Q: The target is a bacterial TusA family sulfurtransferase: MTGKTAFDREVDCYGLWCPMPIVKASEEMTRMEAGSVLKIISTDSAAEEDFRAWSRKTGNAFLECTRDGELLEIYIRKGA
The starting binder is an antibody Fv: VH: EVQLVESGGGLVQPGGSLRLSCAASGFTLSLYLIHWVRQAPGKGLEWVASINSNIDFKSYADSVKGRFTISADTSKNTAYLQMNSLRAEDTAVYYCARLYQTYIDYWGQGTLVTVSS VL: DIQMTQSPSSLSASVGDRVTITCRASQSIRKYLAWYQQKPGKAPKLLIYSASSLQSGVPSRFSGSRSGTDFTLTISSLQPEDFATYYCQQGRRLPLTFGQGTKVEIK

Co-folded model of the target and the binder:
């Protein structure tokens, strides 16, 4: 493990800008079980803050965000 | 199965108001980004406003900011567009549209708004 | 805002012809482009999403391709029911923006 969180599903949001990454991730969450982890791949510099705010509002758990240049990998656990 | 049905269009004088409704069926409206897209007679498509209630997101085209308000009533599975201070250039067919991922997969039939003296 | 420049604005073709319509984005939109067909008096209908993916129920004579910021919709053998106006739309960001449309008339 290089510090990355394990995940159950991945959603590709490369090159999308707000609100598209959250919309796409929210749609994918409807098909996931509670406790499952979604990995989001994004290049929107605002995505980390947007997903933190979204997680607090929706009762999902923001687990981790890693950066490599413009690439963000965001991990969120689905709540109940 | 999936349907979007617009209503509330009509003839109105400049400066007047109308409220459009988009009744959704076959899916939970609040989980999707819902758009209003308009088409002036003989012209192309223009995005007007979007809402996603699940993430408390609303956005408006510059041409309608301050005049139009998008909203939704999740208990009725319905989105709304309140249009105030209407102008002749707002004359169009107004479509309700559902975004899935990055594209619109379903459109309503449209409702005509005519703003004329 | 991302501008979508669509060409031609109209064309006439015979049944069986190969028809191509192009759309250029003012900046990179990667694959986030959709094509719609609109018949007179009707709402638009999705044909192609993600630049080249064919929507379910759409005939295989429709196809899409991408080269950088240039996108092409192709109808390999035009049919009488393909008389319509076609629009491209970028889905990378708001505002959603559409090409100006291409009216296809069948001779």
């Amino acid at each position: 493990m290089t510090g990355k969180t394990a995940f159950d599903r991945e959603v590709d949001c490369y090159g999308l800008w707000c609100p598209m990454p959250i919309v796409k991730a929210s749609e994918e969450m409807t098909r996931m079980e509670a406790g499952s982890v979604l990995k989001i791949i994004s290049t929107d510099s605002a995505a980390e803050e947007d997903f933190r705010a979204w997680s607090r509002k929706t009762g999902n758990a923001f687990l981790e965000c890693t950066r490599d240049g413009e690439l963000l990998e965001i991990y969120i656990r689905k709540g109940a | 199965e999936v349907q979007l049905v617009e209503s509330g269009g009509g003839l109105v004088q400049p400066g007047g108001s109308l409220r459009l409704s988009c009744a959704a069926s076959g899916f939970t409206l609040s989980l999707y980004l819902i758009h209003w897209v308009r088409q002036a007679p003989g012209k192309g498509l223009e995005w007007v406003a979007s809402i996603n209630s699940n993430i408390d997101f609303k956005s408006y085209a510059d041409s309608v900011k301050g005049r139009f308000t998008i909203s939704a009533d999740t208990s009725k599975n319905t989105a709304y567009l309140q249009m105030n201070s209407l102008r002749a250039e707002d004359t169009a067919v107004y479509y309700c549209a559902r975004l899935y991922q990055t594209y619109i997969d379903y459109w309503g039939q449209g409702t005509l708004v005519t703003v004329s003296s | 805002d991302i501008q979508m420049t669509q060409s031609p604005s109209s064309l006439s073709a015979s049944v069986g012809d190969r028809v191509t319509i192009t759309c250029r984005a003012s900046q990179s939109i990667r694959k986030y482009l959709a094509w719609y067909q609109q018949k007179p008096g009707k709402a638009p209908k999705l044909l192609i999403y993600s630049a080249s993916s064919l929507q379910s129920g759409v005939p295989s004579r429709f196809s899409g391709s991408r080269s950088g910021t240039d996108f092409t919709l192709t109808i390999s053998s035009l049919q009488p029911e393909d008389f319509a106006t076609y629009y491209c739309q970028q889905g990378r960001r708001l505002p959603l923006t559409f090409g100006q449309g291409t009216k296809v008339e069948i001779k």
Where do they meet?

A: The site spans target helix residues M20, I22, V23, K24, S26, E27, T30, R31, W54, K57 and T58, strand residue D12, and loop residues C13 to W17 and P19. Binder residues carry H: or L: for heavy or light chain, and are numbered sequentially along each. All structures and binding outcomes here are computed, not measured. Each mutant is built on the template, the best design so far.

Q: Evaluate H:N52M: better binder, worse binder, or equivalent?

A: A better binder, by prediction. In CDR-H2, asparagine only grazes V23, whereas methionine settles against it. A flexible, nonpolar side chain probably suits this hydrophobic spot on the helix. This mutant becomes the template.

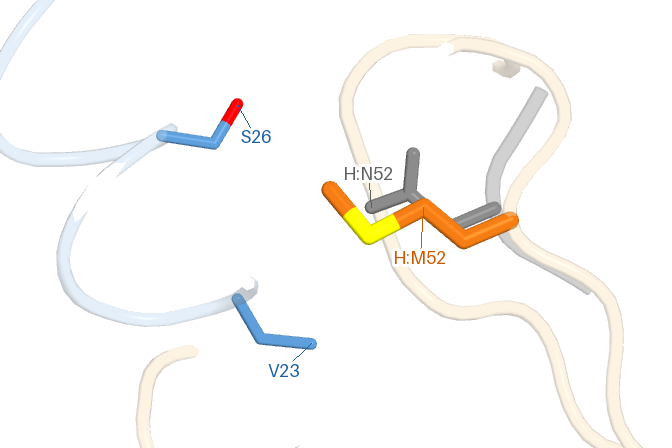
H:N52M beside V23 and S26, with the old side chain gray, the new one orange and target residues blue. Dashes in these pictures mark polar contacts in a single prediction; only those that persist from model to model count as bonds in the text.

Q: Would the H:D56W mutant bind better or worse than the template?

A: Better, in the model. This CDR-H2 position gives up a salt bridge to K57, but tryptophan lies against both K57 and T58. Covering their carbon atoms with a broad ring may be worth more than pairing charges. L:Y32 also gains contact with Y14 and G15. The mutation is carried forward.

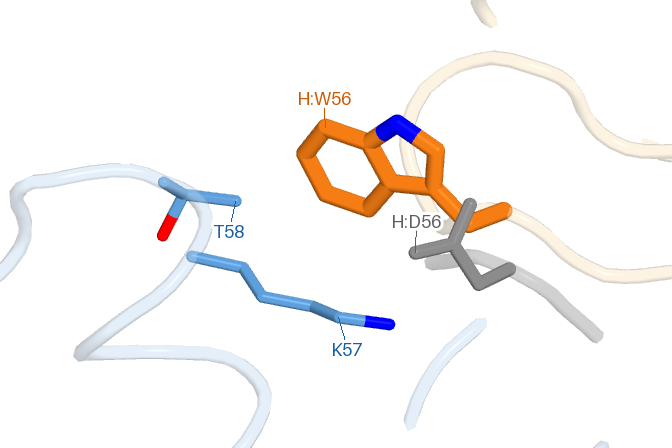
H:D56W with target residues K57 and T58.

Q: In what direction, if any, would L:G91N plus L:R92S move binding?

A: Upward, as predicted binding goes. In CDR-L3, L:91 only brushes L16 and M20 before and after. Serine at L:92 loses arginine's packing against G15 and W17 but keeps the hydrogen bonds to their backbones. These contacts don't explain the gain, and neither mutation can be credited alone. Both enter the template.

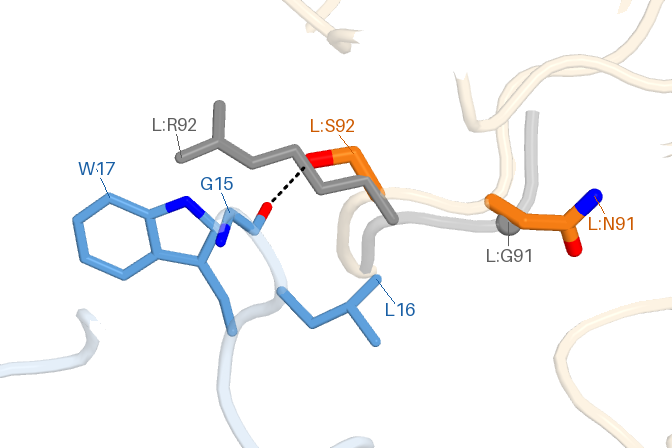
L:G91N and L:R92S with target residues G15, L16 and W17.

Q: What does H:I55N do to affinity?

A: It lowers predicted affinity. Isoleucine in CDR-H2 nestles against I22, V23 and W54, while asparagine makes no lasting contact and is presumably too polar for that patch. Hydrogen bonds from H:N54 to S26 and H:Y100 to R31 also disappear. The template keeps isoleucine.

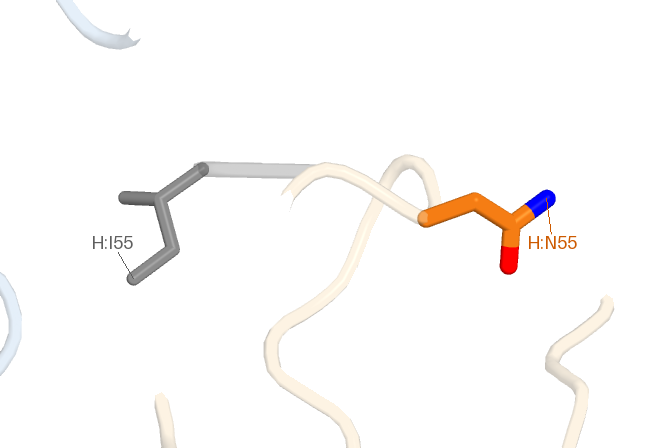
H:I55N, with the old binder laid onto the new pose.

Q: Quick sanity check on H:M52R: gain, loss, or wash?

A: A large predicted loss. Methionine rests against V23, but the arginine mutant cannot be placed reliably, so its contacts are unknown. A charge beside that hydrophobic residue is plausibly costly. Methionine stays.

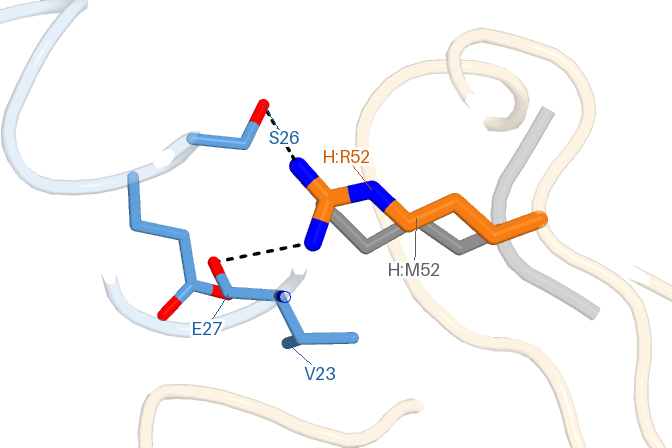
H:M52R with target residues V23, S26 and E27.

Q: Evaluate H:L31P: better, worse, or equivalent?

A: Far worse in the model, so it is dropped. This CDR-H1 leucine only skims E27 and T30, and proline holds no steady contact. Elsewhere, H:N54 loses S26, and H:I55 leaves I22 and V23. Proline's constrained backbone may reshape the loop and shift how the binder sits.

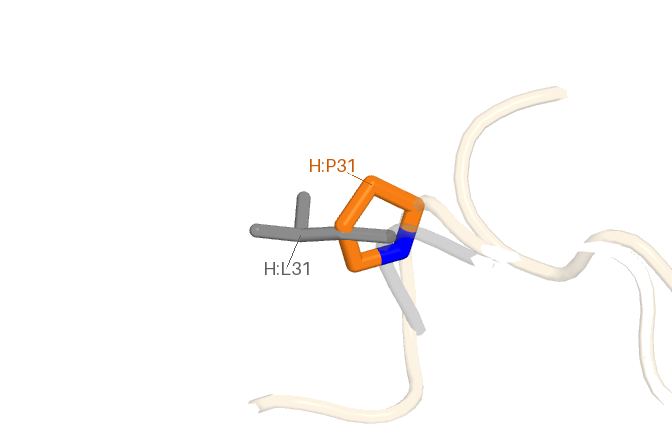
H:L31P, with the old binder superimposed on the new pose.

Q: Would H:M52V bind better or worse than the template?

A: Far worse, by prediction. Valine hardly reaches V23, and H:I55 loses that residue too. Being nonpolar is apparently not enough here; methionine's length seems to matter as well, and the template retains it.

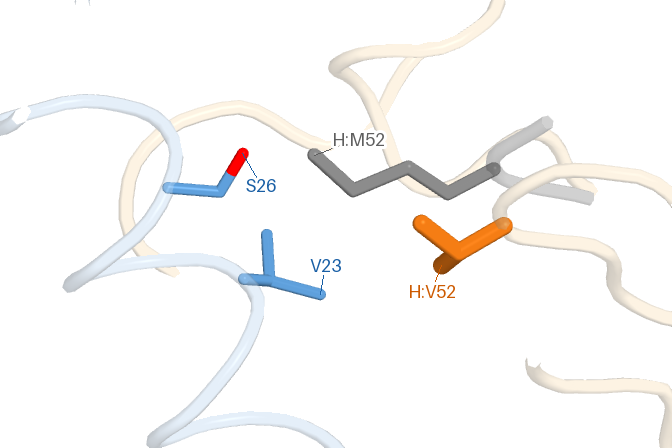
H:M52V with target residues V23 and S26.

Q: In what direction, if any, would H:L99Q plus L:S92Y move binding?

A: Sharply downward in the model. Glutamine in CDR-H3 still meets M20, but brings a polar amide to a nonpolar partner. Tyrosine keeps the bond to G15 and adds packing with G15 and W17, while a different hydrogen bond to W17 replaces the backbone pairing. L:Y32 also loses Y14. Either mutation could be responsible, and neither is kept.

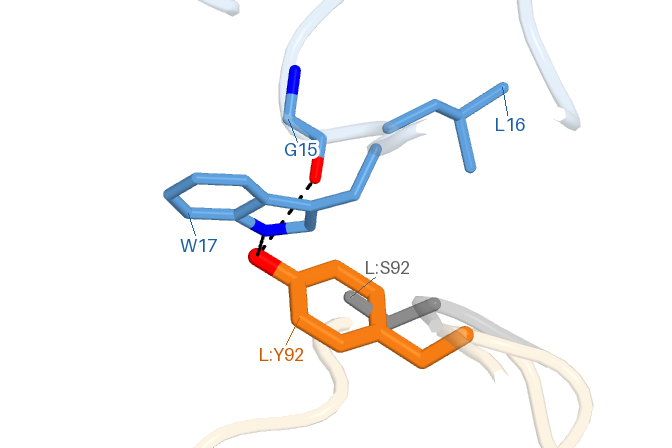
L:S92Y with target residues G15, L16 and W17.

Q: What does H:W56N do to affinity?

A: It lowers computed affinity. Tryptophan covers K57 and T58, whereas asparagine merely grazes K57, probably because it offers too little surface to span both. Tryptophan stays.

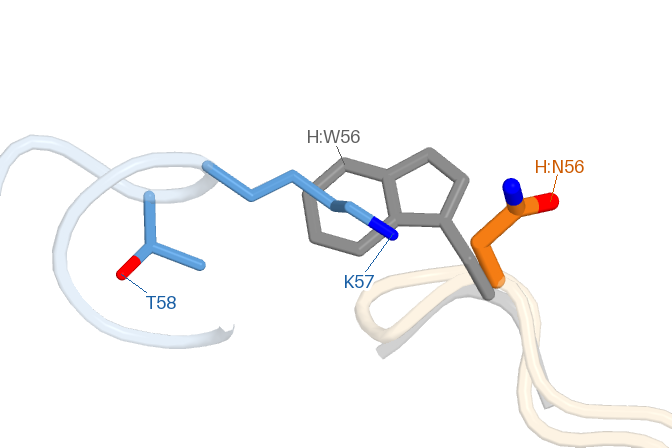
H:W56N with target residues K57 and T58.

Q: Quick check on H:Y100G: gain, loss, or wash?

A: A large modelled loss. This CDR-H3 tyrosine leans on E27 and hydrogen-bonds to R31, while glycine has only faint contact with V23 and E27. Removing the side chain may also loosen the loop. The template is unchanged.

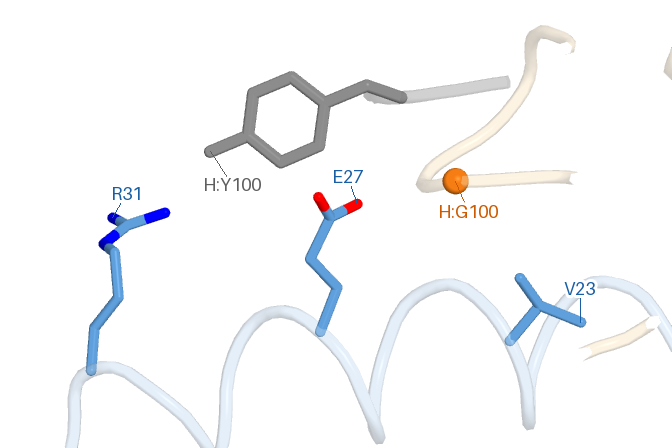
H:Y100G with target residues V23, E27 and R31.

Q: Evaluate H:L31Y plus L:N91R: better, worse, or equivalent?

A: A far worse binder, by prediction. Tyrosine makes firmer contact with T30 than leucine does, and arginine, like asparagine, stays at the fringe of L16 and M20. However, H:L99 loses M20, and the hydrogen bonds to S26 and G15 go. Added bulk may disturb neighbours, but the two effects cannot be separated. Both mutations are dropped.

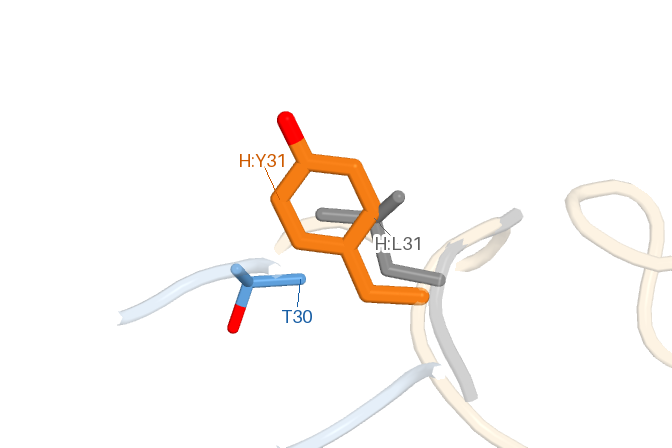
H:L31Y with target residue T30.

Q: Would L:N91Y bind better or worse than the template?

A: Worse, in the model. Neither residue does more than brush L16 and M20, yet L:S92 loses its bond to G15, and H:Y100 its bond to R31. The cost looks indirect, perhaps from crowding by the ring. Asparagine remains.

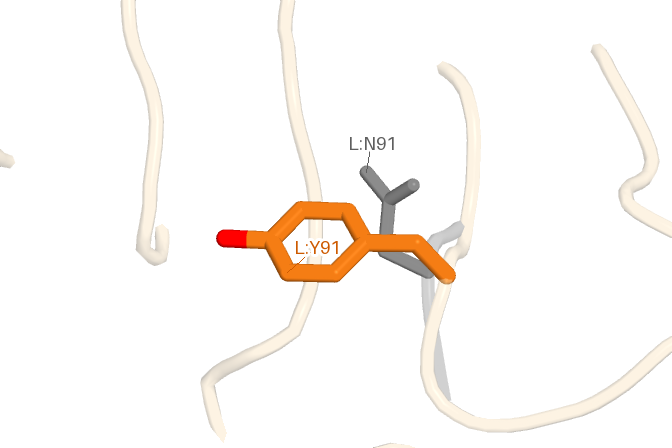
Close-up of L:N91Y.

Q: In what direction, if any, would H:L33R plus L:N91G move binding?

A: Steeply downward, by prediction. In the template, H:L33 in CDR-H1 sits against V23 and L:N91 skims L16 and M20. The mutant has no trustworthy pose to compare. Charge near V23 is a plausible cause, though the reversion to glycine may contribute. Neither is adopted.

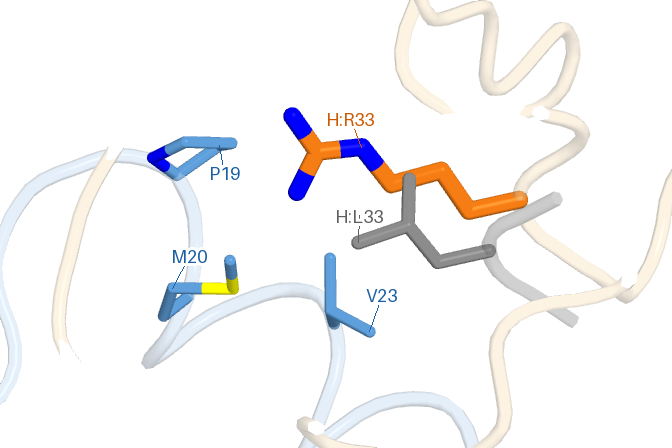
H:L33R with target residues P19, M20 and V23.

Q: What does H:W56D do to affinity?

A: It lowers expected affinity. Restoring aspartate recovers the salt bridge to K57 but gives up T58. This again suggests that broad coverage matters more here than charge pairing, and the template keeps tryptophan.

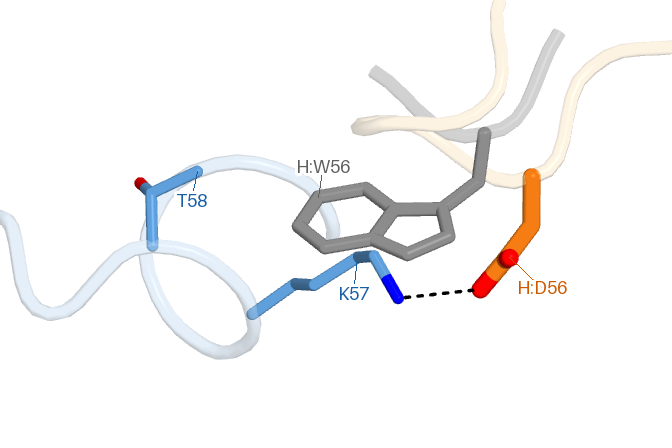
H:W56D with target residues K57 and T58.

Q: Quick check on L:Y32I: gain, loss, or wash?

A: A large predicted loss. The CDR-L1 tyrosine lies along Y14, G15 and L16 and hydrogen-bonds to the Y14 backbone. Isoleucine retains only L16, likely because it has neither the ring's breadth nor a hydroxyl. Tyrosine stays.

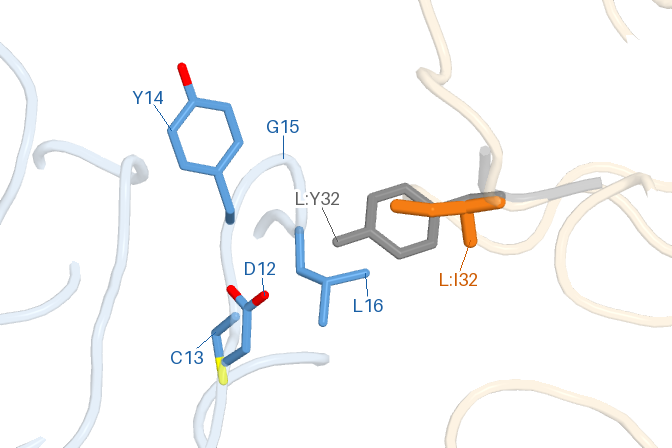
L:Y32I with target residues D12, C13, Y14, G15 and L16.

Q: Evaluate H:F57Y: better, worse, or equivalent?

A: Equivalent, as modelled. Either ring at this CDR-H2 position rests against P19, a typical pairing of aromatic and proline, and the hydroxyl appears to add nothing. The template keeps phenylalanine.

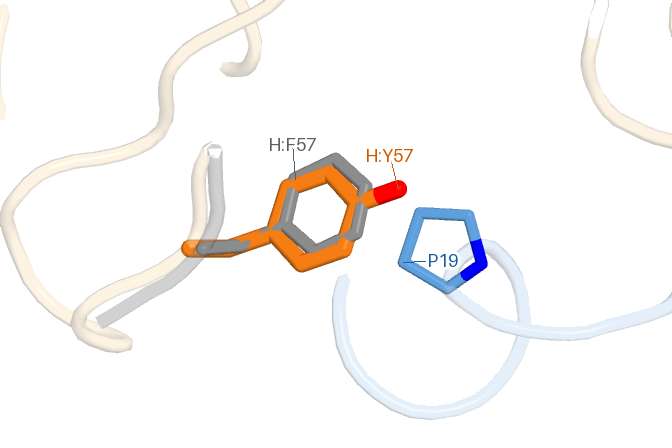
H:F57Y with target residue P19.

Q: Would L:R93I bind better or worse than the template?

A: Neither; predicted binding is about the same. Both side chains at this CDR-L3 position lie against W17, suggesting that the contact depends on their carbon atoms and needs no charge. Arginine is retained.

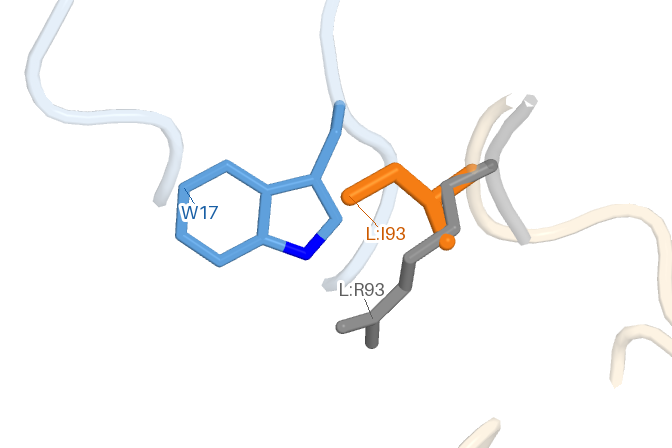
L:R93I with target residue W17.

Q: In what direction, if any, would H:Y100I move binding?

A: Downward, by prediction. Isoleucine scarcely reaches E27, and its side chain cannot hydrogen-bond to R31. Nonpolar bulk seems a poor substitute for tyrosine's reach and hydroxyl beside these charged residues. The template stands.

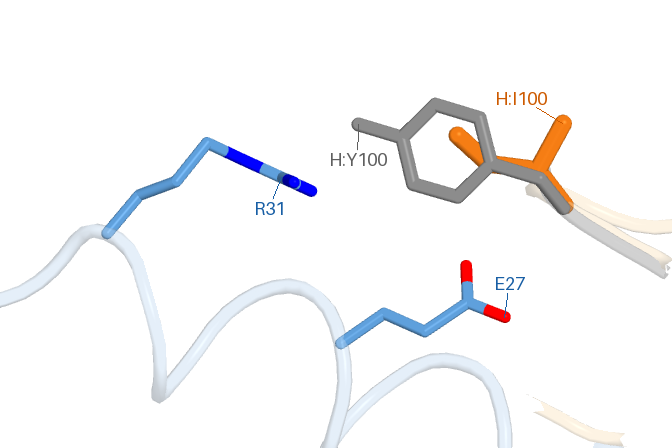
H:Y100I with target residues E27 and R31.

Q: Which design comes out best overall?

A: The one carrying H:N52M, H:D56W, L:G91N and L:R92S, predicted to bind far better than the start, with a confidently modelled interface: VH: EVQLVESGGGLVQPGGSLRLSCAASGFTLSLYLIHWVRQAPGKGLEWVASIMSNIWFKSYADSVKGRFTISADTSKNTAYLQMNSLRAEDTAVYYCARLYQTYIDYWGQGTLVTVSS VL: DIQMTQSPSSLSASVGDRVTITCRASQSIRKYLAWYQQKPGKAPKLLIYSASSLQSGVPSRFSGSRSGTDFTLTISSLQPEDFATYYCQQNSRLPLTFGQGTKVEIK

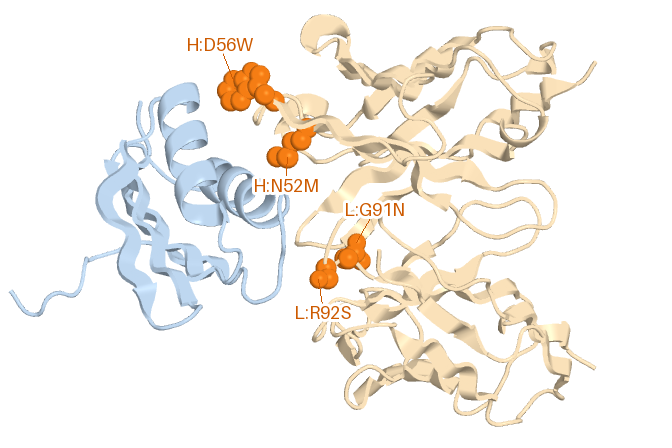
The whole final complex, with the target pale blue, the binder pale orange and side chains that differ from the start as orange spheres.

Q: What does this target want from a binder?

A: The predictions favor nonpolar cover for M20, I22, V23 and W54: a long, flexible methionine at H:52 and isoleucine at H:55, alongside leucines at H:33 and H:99, whose replacements appear only in double mutants. They also favor large aromatics, with tryptophan at H:56 across K57 and T58, tyrosine at H:100 reaching E27 and R31, and tyrosine at L:32 along Y14 to L16.

In CDR-L3, they favor L:N91 together with L:S92, which bonds to the target loop's backbone. There is some latitude at H:57, which accepts phenylalanine or tyrosine, and at L:93, which accepts arginine or isoleucine. They argue against charged or short side chains facing V23, proline at H:31, bulk at L:91, and shrinking the aromatics at H:56, H:100 or L:32.